The target is a DUF4440 domain-containing protein from Sphingomonadaceae: MKFPISGAAMALALAAAWLPACAAAQQPPQIGAVSAMPDELATFQAATSKLYAMKEKAFAQGDVDPIINRFYAANAISVGPEGKPYEGRAAYAENYSKIVQTYNVKVEPIHAYVNGNAGWEWANFRVAPKDAASTEKPFSFVILFLWAKVNGEWVCAGDSYVVGEFKND

The starting design is a 72-residue minibinder: SDRMMSKEQDMIEFLFRAFQTYTGDLGDNNFNPQDIIRILAEAQKKFTEAFKKKNGDEDIKAMYEFMSIMPI

A model of the two together, with the target as the first chain:
Amino acid sequence: MKFPISGAAMALALAAAWLPACAAAQQPPQIGAVSAMPDELATFQAATSKLYAMKEKAFAQGDVDPIINRFYAANAISVGPEGKPYEGRAAYAENYSKIVQTYNVKVEPIHAYVNGNAGWEWANFRVAPKDAASTEKPFSFVILFLWAKVNGEWVCAGDSYVVGEFKND
Amino acid sequence: SDRMMSKEQDMIEFLFRAFQTYTGDLGDNNFNPQDIIRILAEAQKKFTEAFKKKNGDEDIKAMYEFMSIMPI
């Protein structure tokens, strides 16, 4: 099976390679050089998972405020399938105020990387109308979130997305 | 239809290749996330413009017909 993303393969290989090394690194005279990458990655993914859940809840509640003020940085940039980037809280408020009333969303993380104060995460972004009477079918994006740690807290610097989904391998 | 799924795959591959081009493979570089998203945004804008020019707006609109209501 061909993996559609090299970054995904690298992230999986790194995660798999380091989990056994962390477990095996307990020899007494060798302080296990605990791979900072597995612990750092797990900490990063825990933080972004909380932020994804916050964004999902914000959609469910029709509340744009957590999205524009907590999820995204003030100068965040997003670019979608129409190729029309937008930047900053005013643009985010305009775009999100409409869609949080109409849709529920689910973030399915696929692959992540972190190093210090910078990270990225690929995900499926599932979208479905809230209204059961809607004739609009659920759809998805493949999305790349770019993450920055600022003053000890992770915020999204922006994202790039296209229509589609990562297939189950 | 299969045509729609094929075009989705092309766009996913574009995004992946653009990301690899501007961030490189997994390595020791710690890229600035704001700089990377700015570069990716320009690349995606240019790719979309070129795709429309070569393949017509209807192919892109058919793939992204819901995007005008959810630009995320």

The site is largely hydrophobic. Binder helix 1 lies against target W120, W122, V142 and L144, helix 2 crosses target I77, V79 and L146, and helix 3 and the tail reach target Y103, F139 and F141. All structures here are computed, and every verdict on binding is a prediction drawn from them, not a measurement. Each mutant is built from the incumbent, the best design so far, and compared with it.

True or false: I12L+F19L changes binding very little. False; predicted binding deteriorates sharply. Binder I12 rests on target V142 and G164, and binder F19 on target W120, W122 and L144. The mutant has no reliable placement. Both edits stay hydrophobic, so side-chain shape may matter at one or both positions.

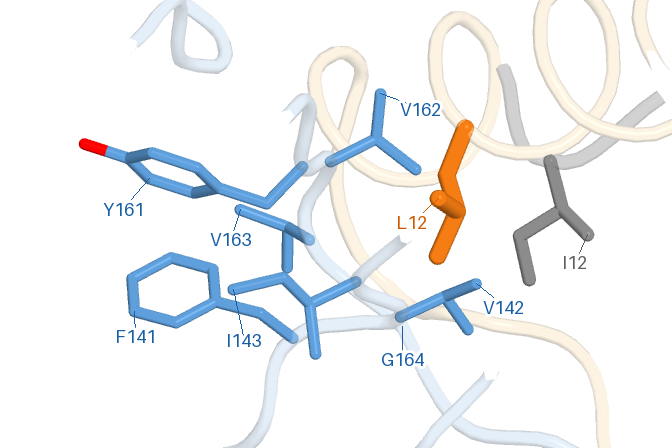
I12L is overlaid on the earlier pose, with the old side chain gray, the new one orange and target residues, including V142 and G164, blue. These views use one predicted model apiece and draw its polar contacts as dashes; the text follows the consensus of the predictions, so the two can differ.

Should we expect F31M+Q34E to boost binding? No, expect a steep decline. Binder F31 only grazes target A118, while binder Q34 hydrogen-bonds to the backbone of target N75. Glutamate lacks glutamine's hydrogen-bond donor, a possible cause, but the mutant's pose is too uncertain to check.

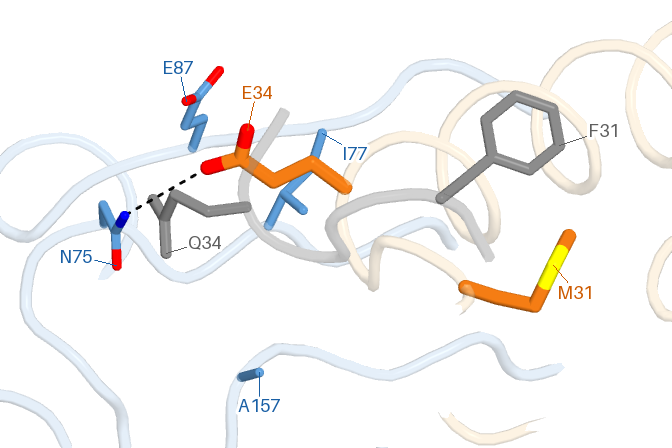
F31M+Q34E is shown with target N75, I77, E87 and A157.

Which way does affinity move with Q44D+F66L? Far downward, in the prediction. Binder Q44 hydrogen-bonds to target S160 and the backbone of G80 and Y161, and binder F66 leans on target E136 and F139. No dependable pose emerges; the shorter replacements may fail to reach these partners.

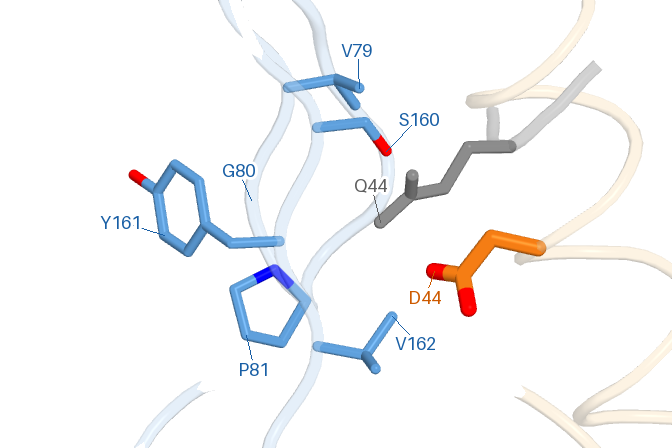
Q44D is shown with target V79, G80, S160 and Y161.

If F16H+M67P were made, would binding suffer? Yes, it is predicted to suffer. Binder H16 settles against target W122, which phenylalanine only brushes, but P67 gives up methionine's hold on target F141 and V163, and the binder shifts. Proline may also distort helix 3.

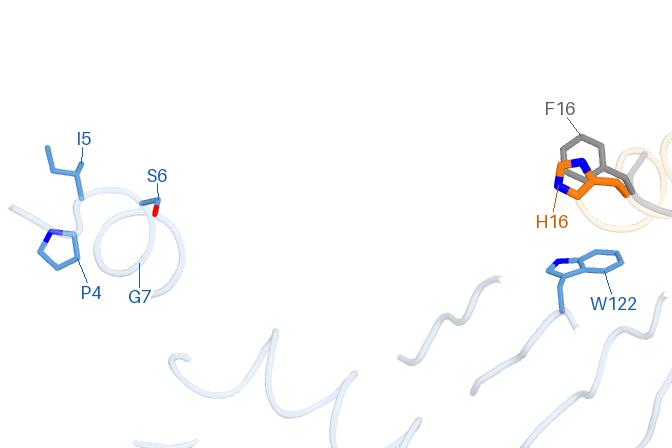
F16H is shown with target W122 and P4 through G7.

Could E8K+Q9E+P33M cost the binder some grip? Yes, the modelled grip loosens greatly, leaving no trustworthy pose. In the incumbent, E8 lies on target V163 and G164, binder Q9 has no regular partner, and binder P33 nestles against target A118 and L146 through A148. Either the altered charges or methionine's length could be responsible.

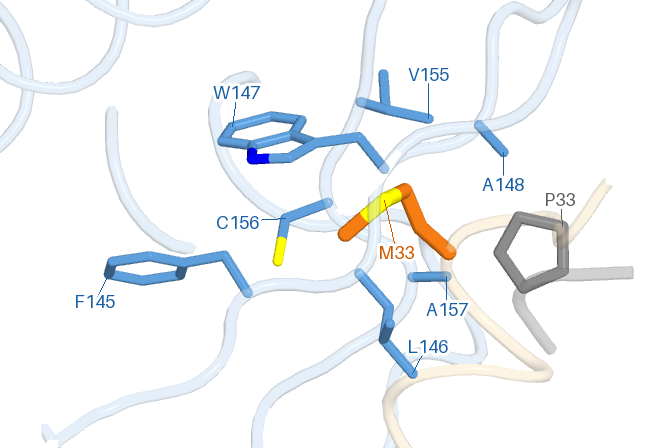
P33M is overlaid on the earlier pose beside target L146, W147 and A148.

Is it true that E8K+F19Y+P71N and the incumbent bind about equally? No; the mutant is predicted to bind far worse, and it cannot be placed with confidence. It reverses a charge beside target V163, adds a hydroxyl near target W120 and L144, and removes a proline resting on target Y86 and N95. These effects cannot be separated.

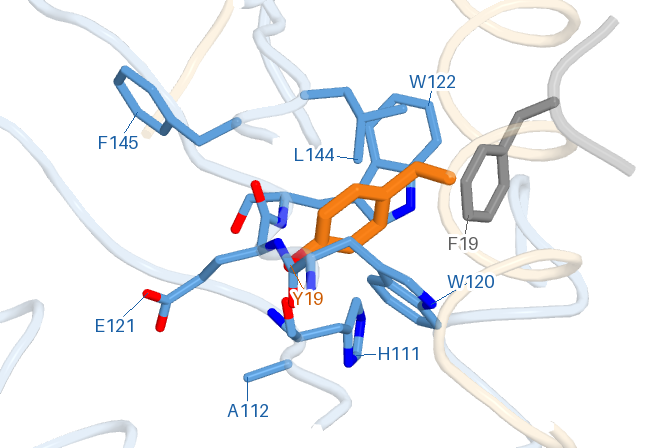
F19Y is overlaid on the earlier pose beside target W120, W122 and L144.

True or false: E8S+G27F+T48L leaves binding much as it is. False; predicted binding improves, and this mutant becomes the incumbent. Where binder G27 has no lasting contact, F27 spreads over target Y113, A118, G119 and W120. Binder S8 trades packing for a hydrogen bond to the backbone of target V163, while binder L48 leaves target E82 and G83 and just skims P81.

In the shifted pose, binder D28 hydrogen-bonds to target Y113 and binder F31 meets target W147 and A148, although binder L15 loses its packing. Covering an aromatic patch with a new ring is a plausible source of the gain, but no edit is tested alone.

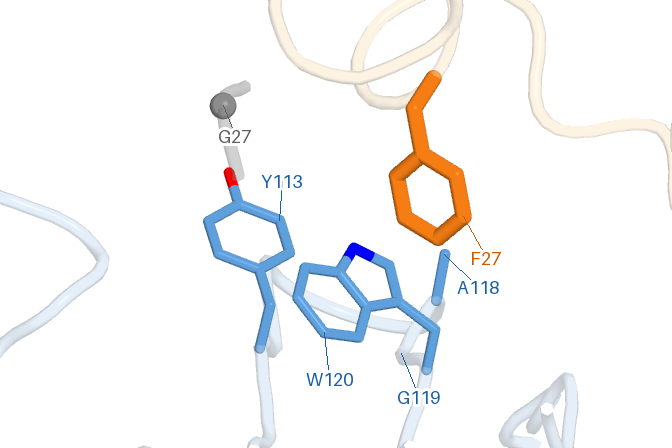
G27F is shown with target Y113, A118, G119 and W120, the old binder overlaid on the new pose.

Should we expect stronger binding from T23I+D25E? No, expect a large decline. Binder I23 gains contact with target W120, and position 25 stays unengaged. However, the pose moves, parting binder D28 from target Y113 and binder F31 from target W147 and A148. The local gain seems to come at the neighbours' expense.

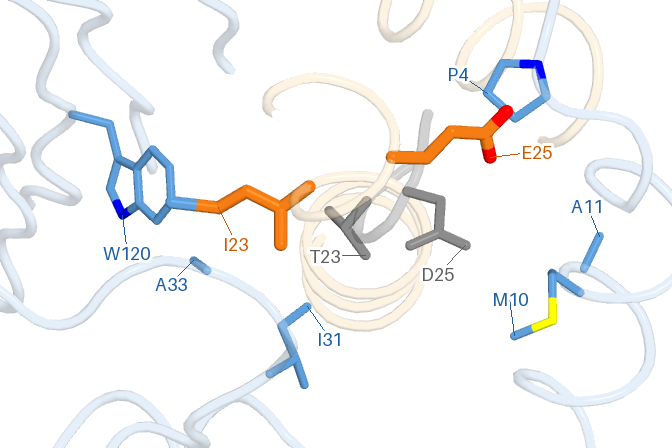
T23I+D25E is shown with target P4, M10, A11 and W120.

In which direction does F16H+M70Q move affinity? Upward, by prediction, and both edits pass into the new incumbent. Binder H16 keeps the contact with target W122, adds target F166 and hydrogen-bonds to target H111. Binder Q70 retains target F141 but lets go of I99 and F139. As the pose adjusts, binder Q20 hydrogen-bonds to target W122.

Histidine offers both a flat ring and polar nitrogens, which may suit this aromatic, partly polar spot. The same edit loses alongside M67P on the starting design, so any benefit may depend on context or be masked there by the proline.

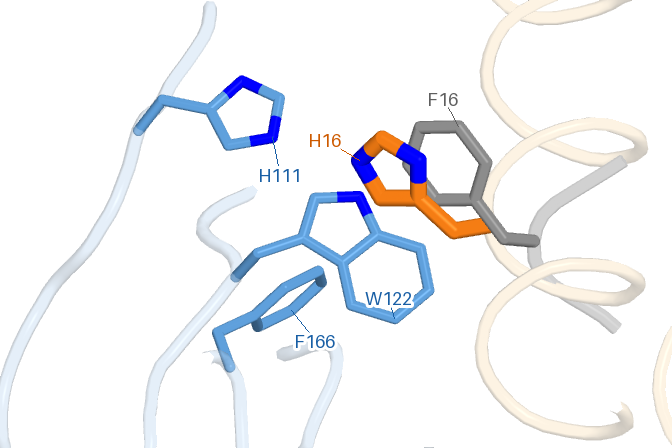
F16H is shown with target H111, W122 and F166.

Would binding suffer with Q20N+M67P? Yes, predicted binding suffers badly. Binder Q20 lies on target W120 and bonds to W122, whereas the shorter N20 reaches neither. Binder position 67 switches from target P81 to F139. The shifted binder also loses hydrogen bonds to target H111, Y113 and N115, suggesting that the disturbance spreads along helix 1.

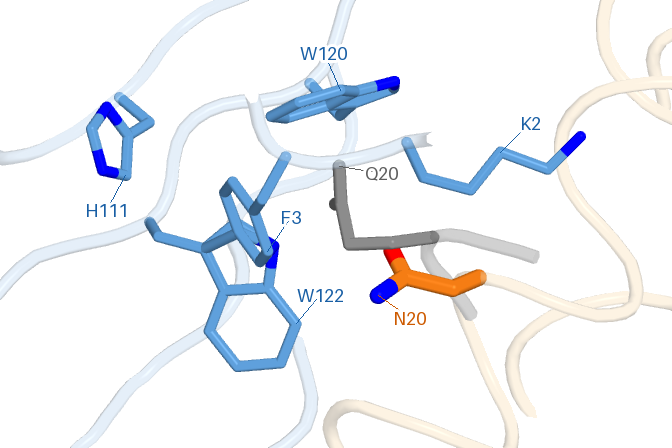
Q20N is shown with target H111, W120 and W122.

Could I12H+Y22V+P71Q weaken the binder's hold? Yes, the computed hold loosens. Binder H12 keeps target V142 but exchanges V162 and G164 for F166. Binder V22 loses tyrosine's contact with target L14, and binder Q71 leaves target Y103 and F139, merely grazing I99. Each edit sacrifices some hydrophobic packing, which may explain the decline.

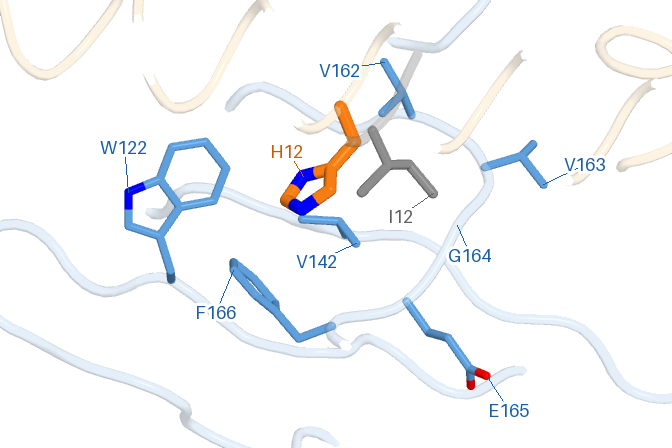
I12H is shown with target V142, V162, G164 and F166.

Is it true that G24F+Q70M+P71Q binds about as well as the incumbent? No; its modelled binding is much worse. Binder F24, like glycine before it, finds no stable partner. Binder position 70 moves from target F141 to F139, and binder Q71 abandons target Y103 and F139 to skim G80 through E82. Binder Q20 and D28 lose their hydrogen bonds in the altered pose, probably adding to the cost.

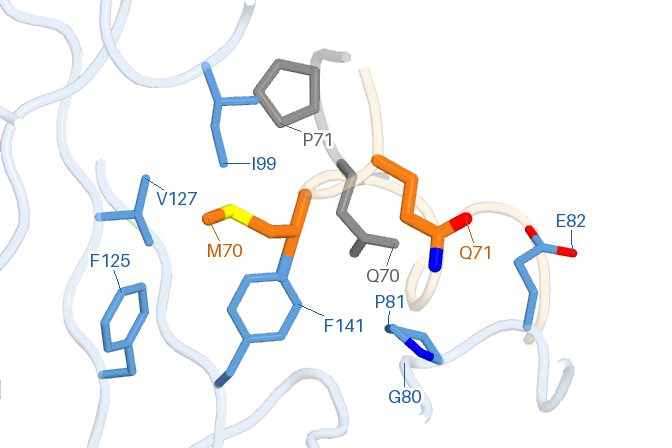
Q70M+P71Q is shown with target G80, P81, E82 and F141.

True or false: I12H+Q20N makes little difference to binding. False; predicted binding deteriorates. Binder H12 touches target W122, V142 and F166 but loses V162 and G164, and binder N20 again falls short of the target tryptophans. The pose shifts, and the tail loses its packing on target Y103, F139 and F141. The new contacts apparently do not compensate.

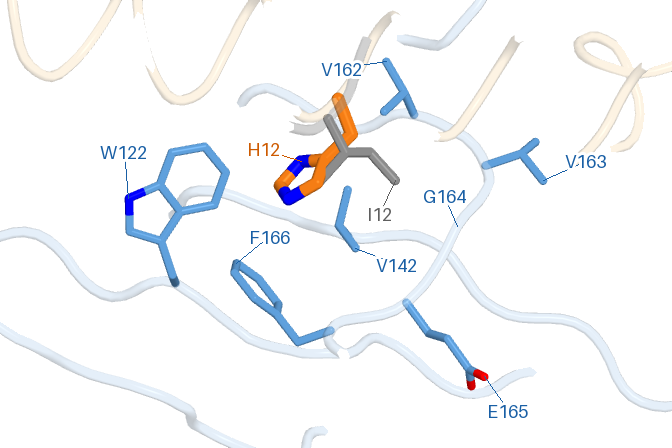
I12H is shown with target W122, V142, V162 and F166.

Should we expect a boost from I12H+G24F+P71Q? No, a large drop is predicted. Binder H12 again swaps target V162 and G164 for F166, binder Q71 makes only glancing contacts, and binder D28 loses its bond to target N115. This fares worse than I12H+Y22V+P71Q, hinting that bulk at binder position 24 is costly. Direct contacts do not explain why, since F24 makes none consistently.

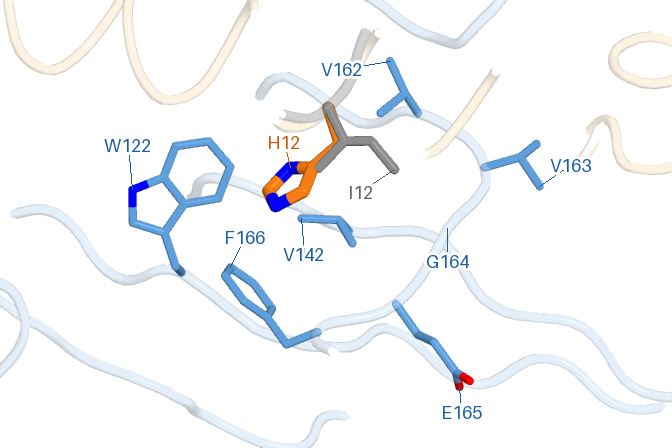
I12H is shown with target V142 and V162 through F166.

Which way does Q9F+R38E send affinity? Steeply downward, in the model. Binder Q9 loses its hydrogen bond to the backbone of target E165, and binder R38 loses its packing on target I77 and salt bridge with E87. Neither replacement finds a partner, and the binder adopts a different pose. Repulsion between binder E38 and target E87 may contribute.

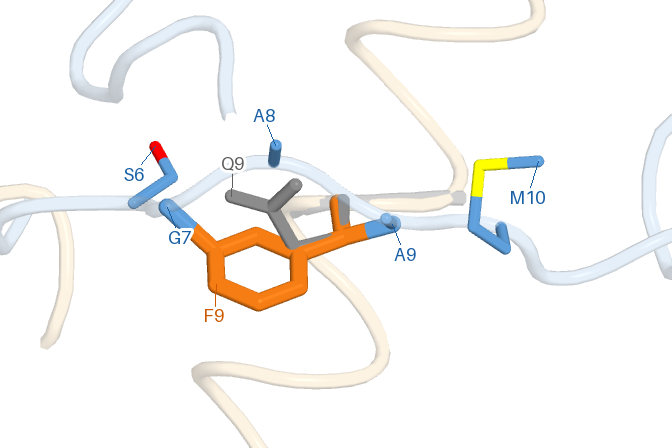
Q9F is shown with target S6 through M10, the old binder overlaid on the new pose.

If we made Q20V+I37N, would binding suffer? Yes, it is expected to suffer severely, and no credible pose remains. Binder I37 sits among target I77, S78, V79, L146 and D159, a mostly nonpolar setting that probably suits asparagine poorly. Valine at binder position 20 also cannot supply glutamine's hydrogen bond to target W122.

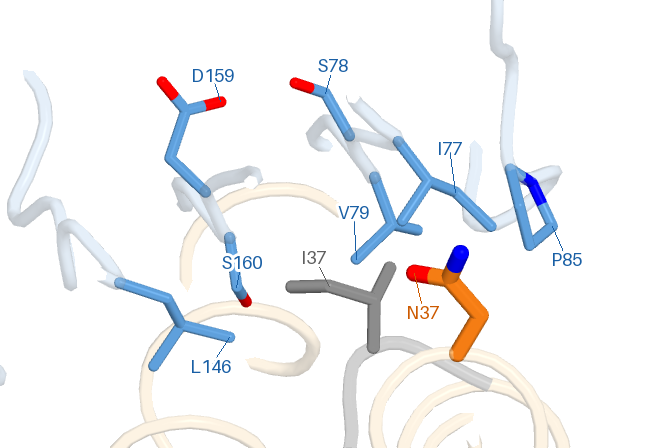
I37N is overlaid on the earlier pose beside target I77, V79 and L146.

Could F19L+M67L cost the binder any grip? Yes, the predicted grip loosens markedly. Binder position 19 still touches target W120, W122 and L144, and position 67 still touches target P81. The pose shifts and binder Q20 loses its bond to target W122, but the contacts hardly account for so large a drop. Leucine may cover the tryptophans less well than a ring.

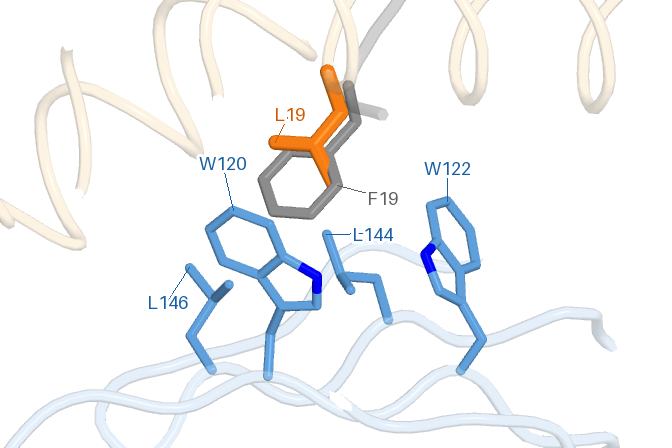
F19L is shown with target W120, W122, L144 and L146.

Is it true that F14E+F27L+Q70F and the incumbent bind about equally? No; computed binding is far worse, with no settled pose. The edits remove the ring lying on target A118, G119 and W120 and add bulk beside target F141. Binder F14 has no regular target contact, so a charge there might instead disturb the binder's own fold.

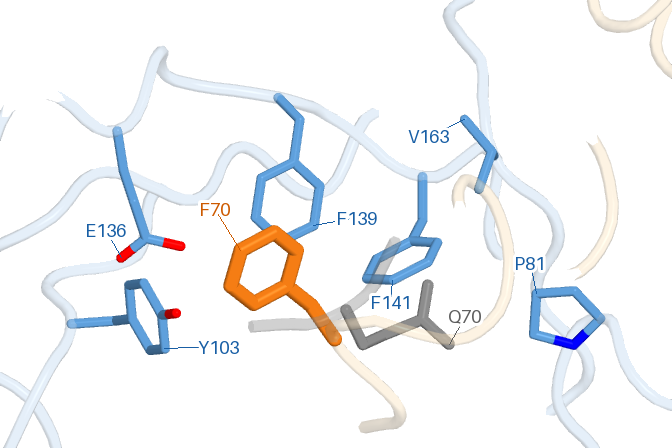
Q70F is shown with target Y103, F139 and F141.

The best design overall carries E8S+F16H+G27F+T48L+M70Q and is predicted to bind far better than the start: SDRMMSKSQDMIEFLHRAFQTYTGDLFDNNFNPQDIIRILAEAQKKFLEAFKKKNGDEDIKAMYEFMSIQPI

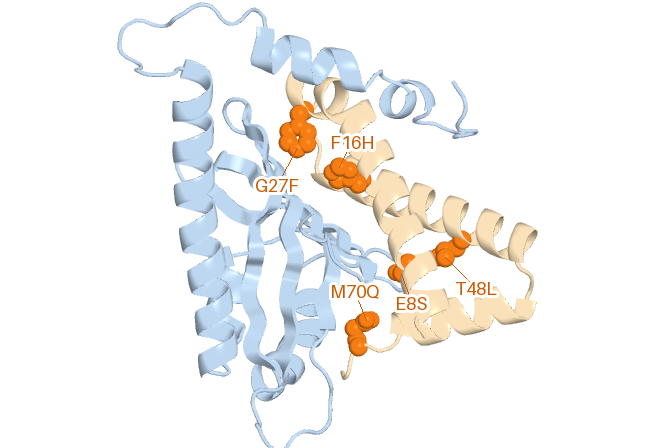
The final complex is shown with the target pale blue, the binder pale orange and the side chains changed from the start as orange spheres.

The predictions favor a binder that covers this target's hydrophobic surface and adds well-placed hydrogen bonds, though every preference is inferred from combined edits. On helix 1, that means aromatic F19 and F27 around target W120, and branched, nonpolar I12 against target V142 and V162. Polar support comes from binder H16 to target H111, a full-length glutamine at 20 to target W122, and binder D28 to target Y113 and N115.

Further along, they favor binder F31 against target W147, hydrophobic binder I37 among target I77, V79 and L146, glutamines at 34 and 44 to bond with the target backbone, and positive binder R38 opposite target E87. In the tail, binder P71 suits target Y103 and F139. They argue against proline at binder position 67, bulk at 24, shorter side chains at 20 or 44, polar replacements at 12, 37 or 71, and charge reversal at 38. Even mild-looking swaps of F19 to leucine or tyrosine appear only in mutants predicted to bind far worse.